Researcher: The target is a DUF6894 domain-containing protein from Bradyrhizobium, possibly just one domain of it, and the binder is an antibody Fv, numbered sequentially along each chain.

Target: MPTIYFDILNDADTIIDDEGVELPDTCVAPQMALELLGQAILDGSRRGTPGVTKLELRDQNGPFLRVSAAVVIEKL

Starting antibody: VH: QVQLVQSGAEVKKPGSSVKVSCKASGYSFRHYAISWVRQAPGQGLEWMGRILELVRVTNYAQKFQGRVTITADKSTSTAYMELSSLRSEDTAVYYCARDDYTEYSPIPAAYWGQGTTVTVSS VL: QSVLTQPPSASGTPGQRVTISCSGSSSNIGASAVNWYQQLPGTAPKLLIYDNNKRPRGVPDRFSGSKSGTSASLAISGLQSEDEADYYCAAWDISTNAVVFGGGIKLTVL

Structure prediction before any mutation:
């Protein structure tokens, strides 16, 4: 089972996953990435804060997937 | 073998605080959220909040916002739930549970702690 | 008051099929997957159904789940006396960023 590492990057913080998680197949990894990204954006302390959050997946061969979201707040 | 083992029963006076621990083993602690769910005697299940240590995110049910603090210690794979300003209505069994990833947002799934009875009496 | 609505009780006889309902809204059951739990007295909840209709390993296929619109159902076929328990539904609510539970339903096997 591959070990997948989930690094989180946003304007205020960088979290490097030095532990990783063993997943039975990389088909689960994108679903985890999107959920982790969504949780990071919807955190109460950061909710409604503009900026870009990136979550980068890597294995023993290096990075292989990145999911990103930008929050833009426009006053009308 | 995924396991969640909670701290023992507590008796508290109104106005005090309680801190319940949940030690996880058998899986990668940081990558799965731990939810806290309580059940008052003869009542249903009530979600209190959760922590996802990897991304440093907590979520609290609005009912408990301001009274509950959920933390995690990655070095010991232990989650904590602290409830302050205790009242008799807070008498319940408190469970930790691991949320699992699905095609939708994760919620408590197969792995639950044994429960911690907290009794608030004057 | 629970956010998801379940009848307070249900009953059946051994061998019968029973259906347990769970009503929610567009922000919970309508938007998110439903899990079902069985709880025996004095024990932690046990997962019966996840992701609307999937069974974890070790759960008999006589338990089945379904979801339509903002409602979910748990069906138990071939009812057995050991199925006497409380049953809960749960889902994520996107409007409150919280897990919501049904109020629970006591199933009695006559």

What is the site like?

Modeller: It combines helical target residues, including M32, E35, L36, Q39 and D43, with strand residues F6 and I8 and an acidic loop around D17 to V21. Every verdict on binding is a prediction drawn from a modelled interface, so neither structures nor outcomes are measured. Each candidate is compared with the template, the best design so far.

Researcher: What does light-chain S32N do?

Modeller: Predicted binding is unchanged. Neither serine nor asparagine keeps a contact with the target from this CDR-L1 position, so the starting design remains the template.

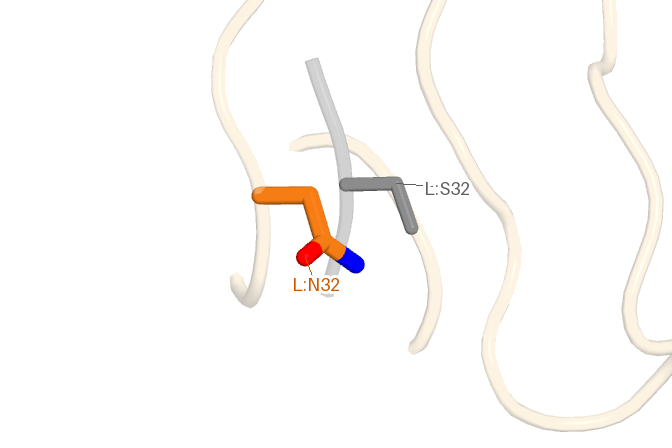
Light-chain S32N is shown with the old side chain gray and the new one orange; target residues, blue in close-ups, are too distant to appear here. Dashes in these pictures mark polar contacts in a single prediction; the discussion ignores those that don't recur across predictions.

Researcher: And heavy-chain L52P, T58V and Y101A?

Modeller: That candidate ranks lower. In the template, L52 in CDR-H2 rests against target L36 and Q39, Y101 in CDR-H3 lies on target M32 and E35, and T58 has no lasting contact. The candidate cannot be placed reliably. Alanine removes the ring and proline may distort the loop, but their effects cannot be separated.

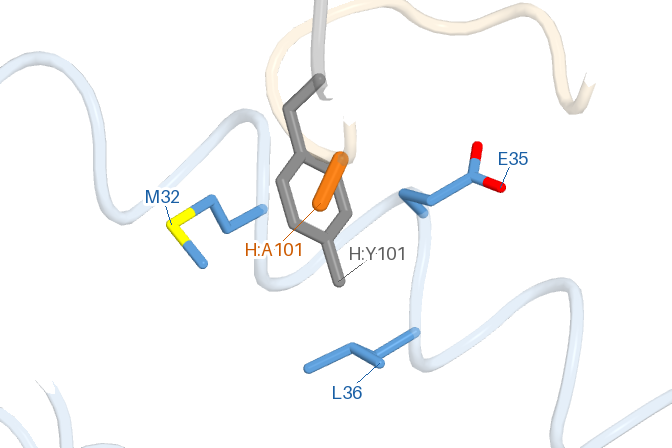
Heavy-chain Y101A is shown with target M32, E35 and L36.

Researcher: What about heavy-chain V55D?

Modeller: It is predicted to bind worse. The CDR-H2 valine sits against target I8 and L36, and no dependable pose emerges with aspartate. A likely reason is the cost of stripping water from a charge beside those hydrophobic side chains.

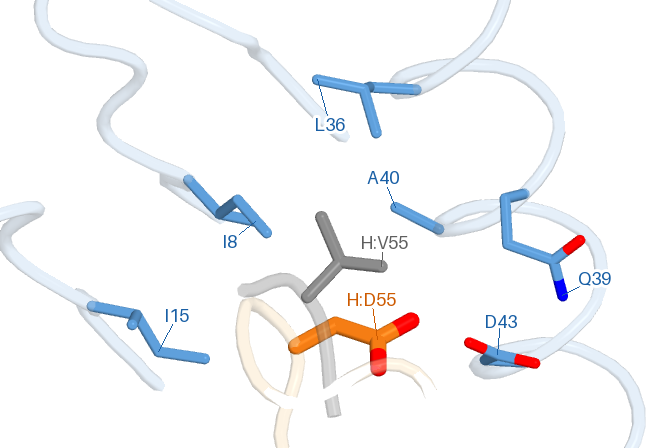
Heavy-chain V55D is shown with target I8, I15, L36, Q39, A40 and D43.

Researcher: How do heavy-chain H31I, Y32A and L52I fare?

Modeller: Predicted binding is reduced. In CDR-H1, H31 hydrogen-bonds to target D17 and nestles against F6, G20 and V21, while Y32 grazes target V21. L52 meets target L36 and Q39. The new arrangement is uncertain. Isoleucine cannot supply histidine's side-chain hydrogen bond, which may matter, but no mutation is isolated.

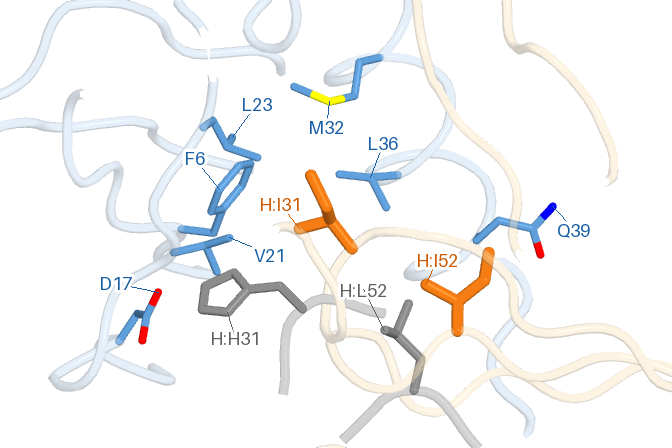
Heavy-chain H31I and L52I are shown with target residues including F6, D17, V21, L36 and Q39.

Researcher: What happens with heavy-chain R50W, L54H and V57A?

Modeller: This CDR-H2 combination ranks lower. Beforehand, R50 skims target E35 and Q39, L54 contacts target D17 and L36, and V57 leans on target Q39 and D43. With no trustworthy new pose, I can only suggest that the added bulk at 50, polarity at 54 or smaller side chain at 57 disturbs the fit.

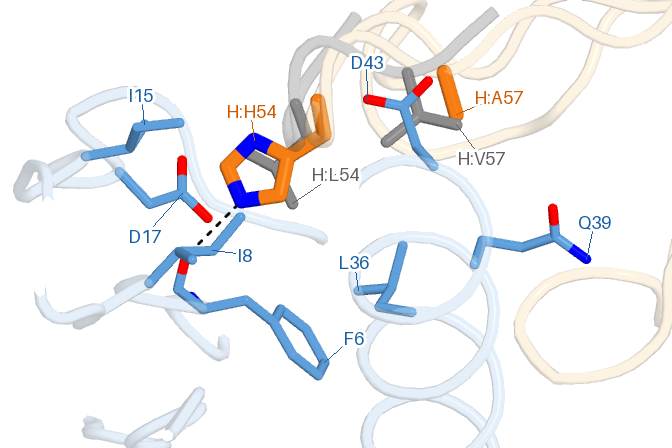
Heavy-chain L54H and V57A are shown with target residues including D17, L36, Q39 and D43.

Researcher: And heavy-chain V55I and P106V with light-chain N97D?

Modeller: The candidate ranks higher and becomes the template. Heavy-chain I55 keeps valine's contacts with target I8 and L36 and also reaches Q39, which heavy-chain L52 lets go. V106 lies against target E35, as proline does. In CDR-L3, N97 only brushes target R47, whereas D97 forms a salt bridge with target R46. Fuller packing and the charge pair are both plausible contributors.

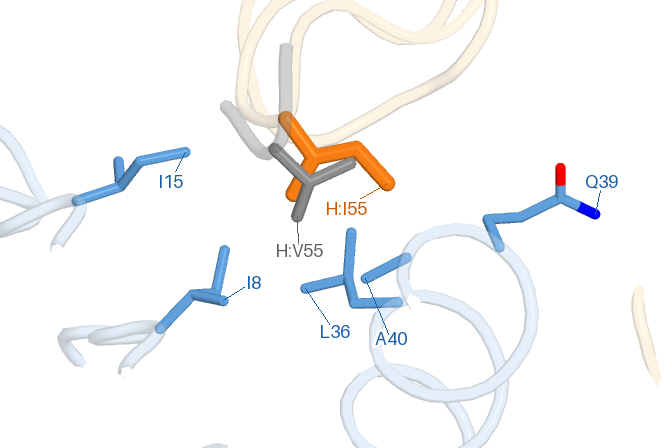
Heavy-chain V55I is shown with target I8, I15, L36, Q39 and A40.

Researcher: What does heavy-chain R30Q do?

Modeller: It ranks about level, so the template keeps arginine. A salt bridge from this CDR-H1 position to target E19 becomes a hydrogen bond to the same residue, suggesting that a neutral polar partner serves about as well.

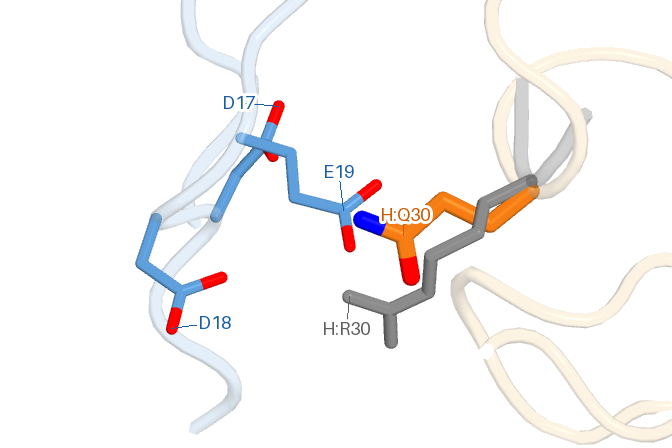
Heavy-chain R30Q is shown with target D17, D18 and E19.

Researcher: How about heavy-chain L52I with light-chain W92A and I94Y?

Modeller: Predicted binding is improved, and all three carry forward. I52 retains leucine's contact with target L36 and adds Q39. Neither CDR-L3 position engages the target steadily, before or after.

Elsewhere in the heavy chain, H31 gains target M32 and R56 forms a salt bridge with target D13. R30 trades its bridge to target E19 for packing, R50 loses its bridge to target E35, and L54 leaves target L36. The branched isoleucine may fit the helix better, though the light-chain mutations could act indirectly. L52I also appears in an earlier, lower-ranking candidate, so a group's outcome is no verdict on each member.

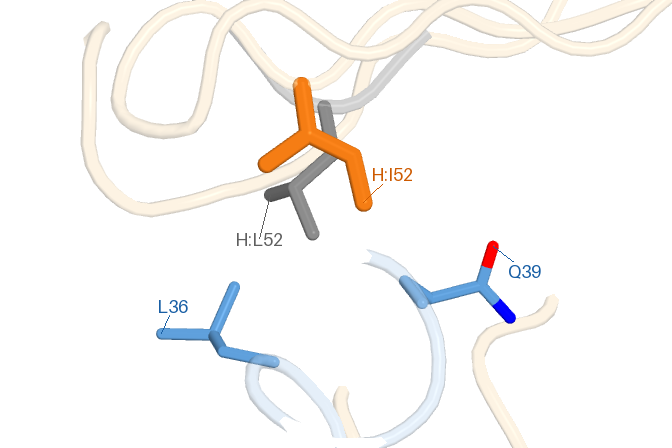
Heavy-chain L52I is shown with target L36 and Q39.

Researcher: And heavy-chain R30K?

Modeller: There is no real change in predicted binding, and the template stays. Here arginine pairs with target D18 and rests on E19. Lysine forms salt bridges with target D17 and E19, while heavy-chain R56 loses its bridge to target D13. The acidic loop seems to offer interchangeable partners.

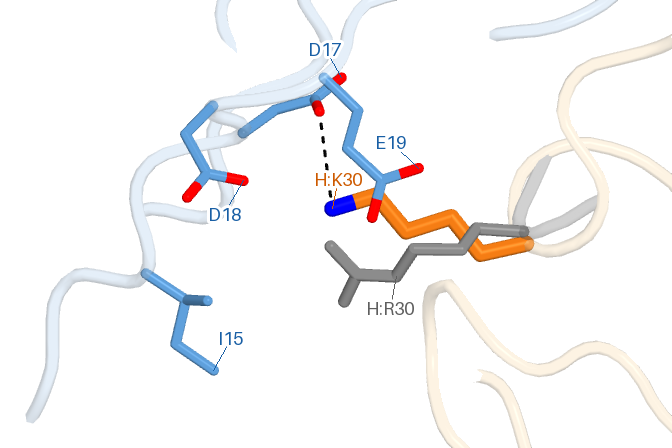
Heavy-chain R30K is shown with target I15, D17, D18 and E19.

Researcher: What comes of heavy-chain H31L, I55R and T102N?

Modeller: That candidate is predicted to bind far worse. The template has H31 hydrogen-bonded to target D17, I55 tucked among target I8, L36, Q39 and A40, and a backbone hydrogen bond linking T102 to target Q31. The new contacts cannot be assigned. Leucine lacks histidine's polar atoms, and arginine brings a long, charged side chain to a mostly hydrophobic patch; either could be costly.

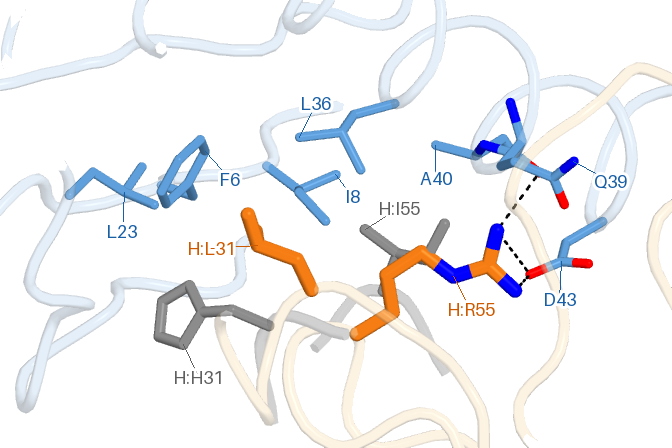
Heavy-chain I55R and H31L are shown with target residues including F6, I8, L36, Q39 and A40.

Researcher: And heavy-chain H31W, Y101V and S105N?

Modeller: It ranks far lower. In the template, H31 fits against target D17, G20, V21 and M32, and Y101 covers target M32, E35 and L36. Backbone hydrogen bonds join Y101 to target Q31 and S105 to target E35. No reliable placement emerges, but tryptophan may be too large for histidine's space and valine too short to replace the tyrosine ring.

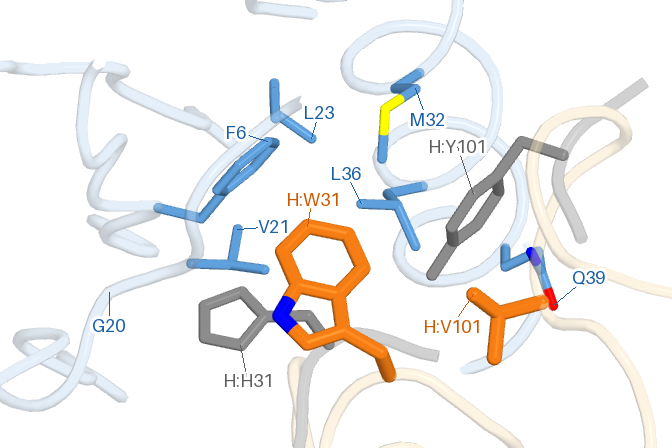
Heavy-chain H31W and Y101V are shown with target residues including F6, G20, V21, M32 and L36.

Researcher: What about heavy-chain Y104N?

Modeller: It is predicted to bind better and becomes the template. Tyrosine only grazes target E35, and asparagine only grazes target Q31, so their own contacts explain little. Heavy-chain Y32 now settles on target V21 and heavy-chain E103 on target C27, while heavy-chain Y101 loses target L36. The smaller residue may let CDR-H3 sit more favorably.

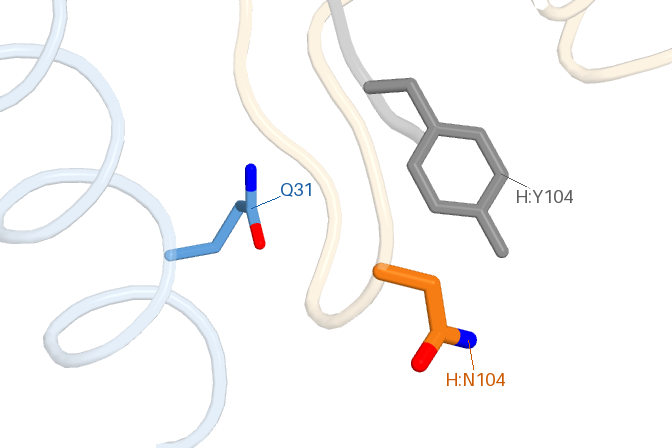
Heavy-chain Y104N is shown beside target Q31, with the old binder laid onto the new pose.

Researcher: How do heavy-chain S28A, Y101L and S105G fare?

Modeller: Predicted binding is reduced. In CDR-H1, A28 still touches target V21 but lacks serine's hydrogen bond to the target G20 backbone. Position 101 shifts from target M32 and E35 to V28 and M32, and position 105 stays at the fringe of target Q31. Heavy-chain I52 loses target L36, although heavy-chain R30 gains a salt bridge to target D18. The missing hydroxyl, the missing ring or glycine's flexibility could each contribute.

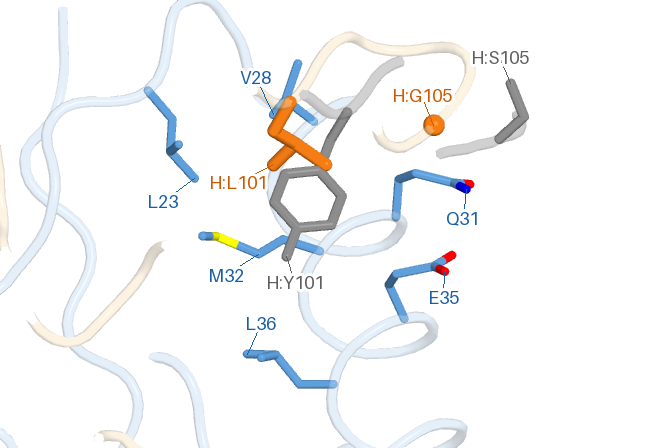
Heavy-chain Y101L and S105G are shown with target residues including V28, Q31, M32 and E35.

Researcher: What happens with heavy-chain S28F, Y32M and V57Y?

Modeller: The candidate ranks far below the template. F28 gives up serine's hold on target G20 and V21 and merely brushes E19. Heavy-chain Y32 contacts target V21 and M32, whereas methionine scarcely reaches the latter. Y57 keeps valine's contact with target D43, adds L42 and Q39, and hydrogen-bonds to Q39. Heavy-chain R30 gains a bridge to target D18, but light-chain D97 loses its bridge to target R46. The losses apparently outweigh the new contacts.

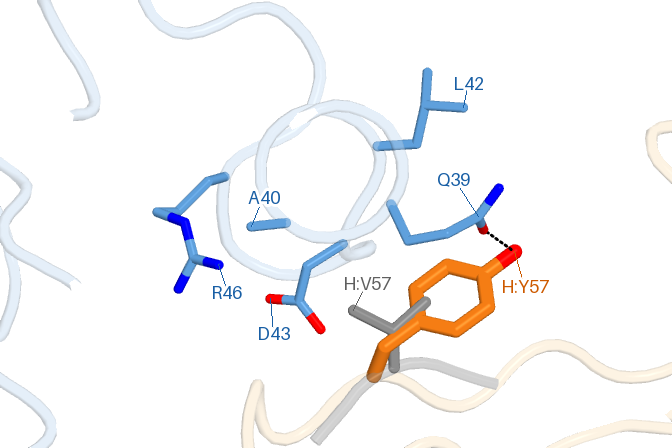
Heavy-chain V57Y is shown with target Q39, A40, L42, D43 and R46.

Researcher: And heavy-chain R56F and P108V with light-chain T96L?

Modeller: Predicted binding is improved, making this the template. F56 lies against target I15, as arginine does, and its nonpolar ring may suit that neighbor better. The other two positions have no stable target contact before or after, though indirect effects are possible. CDR-H2 also repacks: L54 exchanges target I8 for F6, I55 exchanges target I8 and Q39 for V52, and V57 gains target A40.

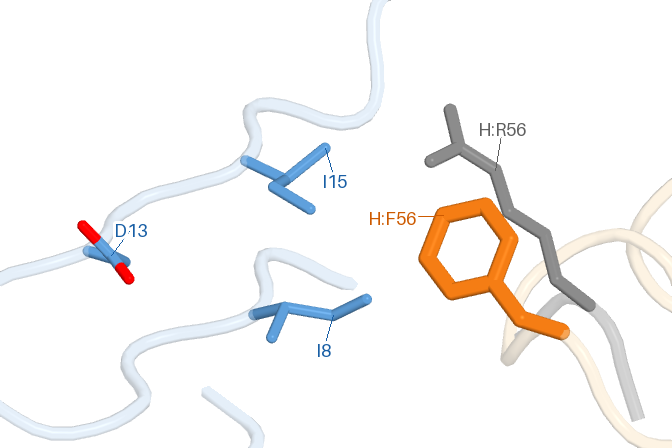
Heavy-chain R56F is shown with target I8, D13 and I15.

Researcher: Which design is best overall?

Modeller: This last template, which ranks far higher than the start, with moderate confidence in its predicted interface. It carries heavy-chain L52I, V55I, R56F, Y104N, P106V and P108V, and light-chain W92A, I94Y, T96L and N97D.

Final antibody: VH: QVQLVQSGAEVKKPGSSVKVSCKASGYSFRHYAISWVRQAPGQGLEWMGRIIELIFVTNYAQKFQGRVTITADKSTSTAYMELSSLRSEDTAVYYCARDDYTENSVIVAAYWGQGTTVTVSS VL: QSVLTQPPSASGTPGQRVTISCSGSSSNIGASAVNWYQQLPGTAPKLLIYDNNKRPRGVPDRFSGSKSGTSASLAISGLQSEDEADYYCAAADYSLDAVVFGGGIKLTVL

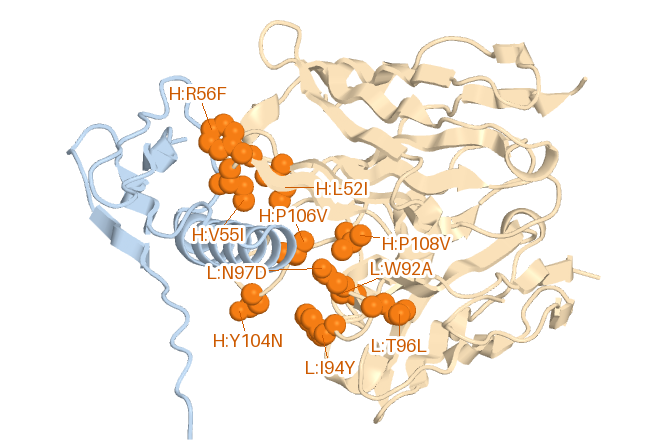
The whole final complex is shown with the target pale blue, the binder pale orange and side chains that differ from the start as orange spheres.

Researcher: What does this target want from a binder?

Modeller: The predictions favor a hydrophobic CDR-H2, with heavy-chain I52, L54, I55, F56 and V57 covering target F6, I15, L36, A40 and V52. Beside it they favor compact hydrogen-bonding residues: heavy-chain S28 for the target G20 backbone and H31 for target D17. Heavy-chain Y32 supplies a ring against target V21, and Y101 another against target M32 and E35. An acidic light-chain residue 97 complements target R46.

Single mutations give the clearest guidance: in the heavy chain, asparagine is favored over tyrosine at 104, position 30 accepts arginine, lysine or glutamine, and aspartate is disfavored at 55. The rest comes from grouped mutations and is less certain, but the predictions favor avoiding either charge at heavy-chain 55, hydrophobic replacements at 28 and 31, and loss of the aromatic rings at 32 and 101.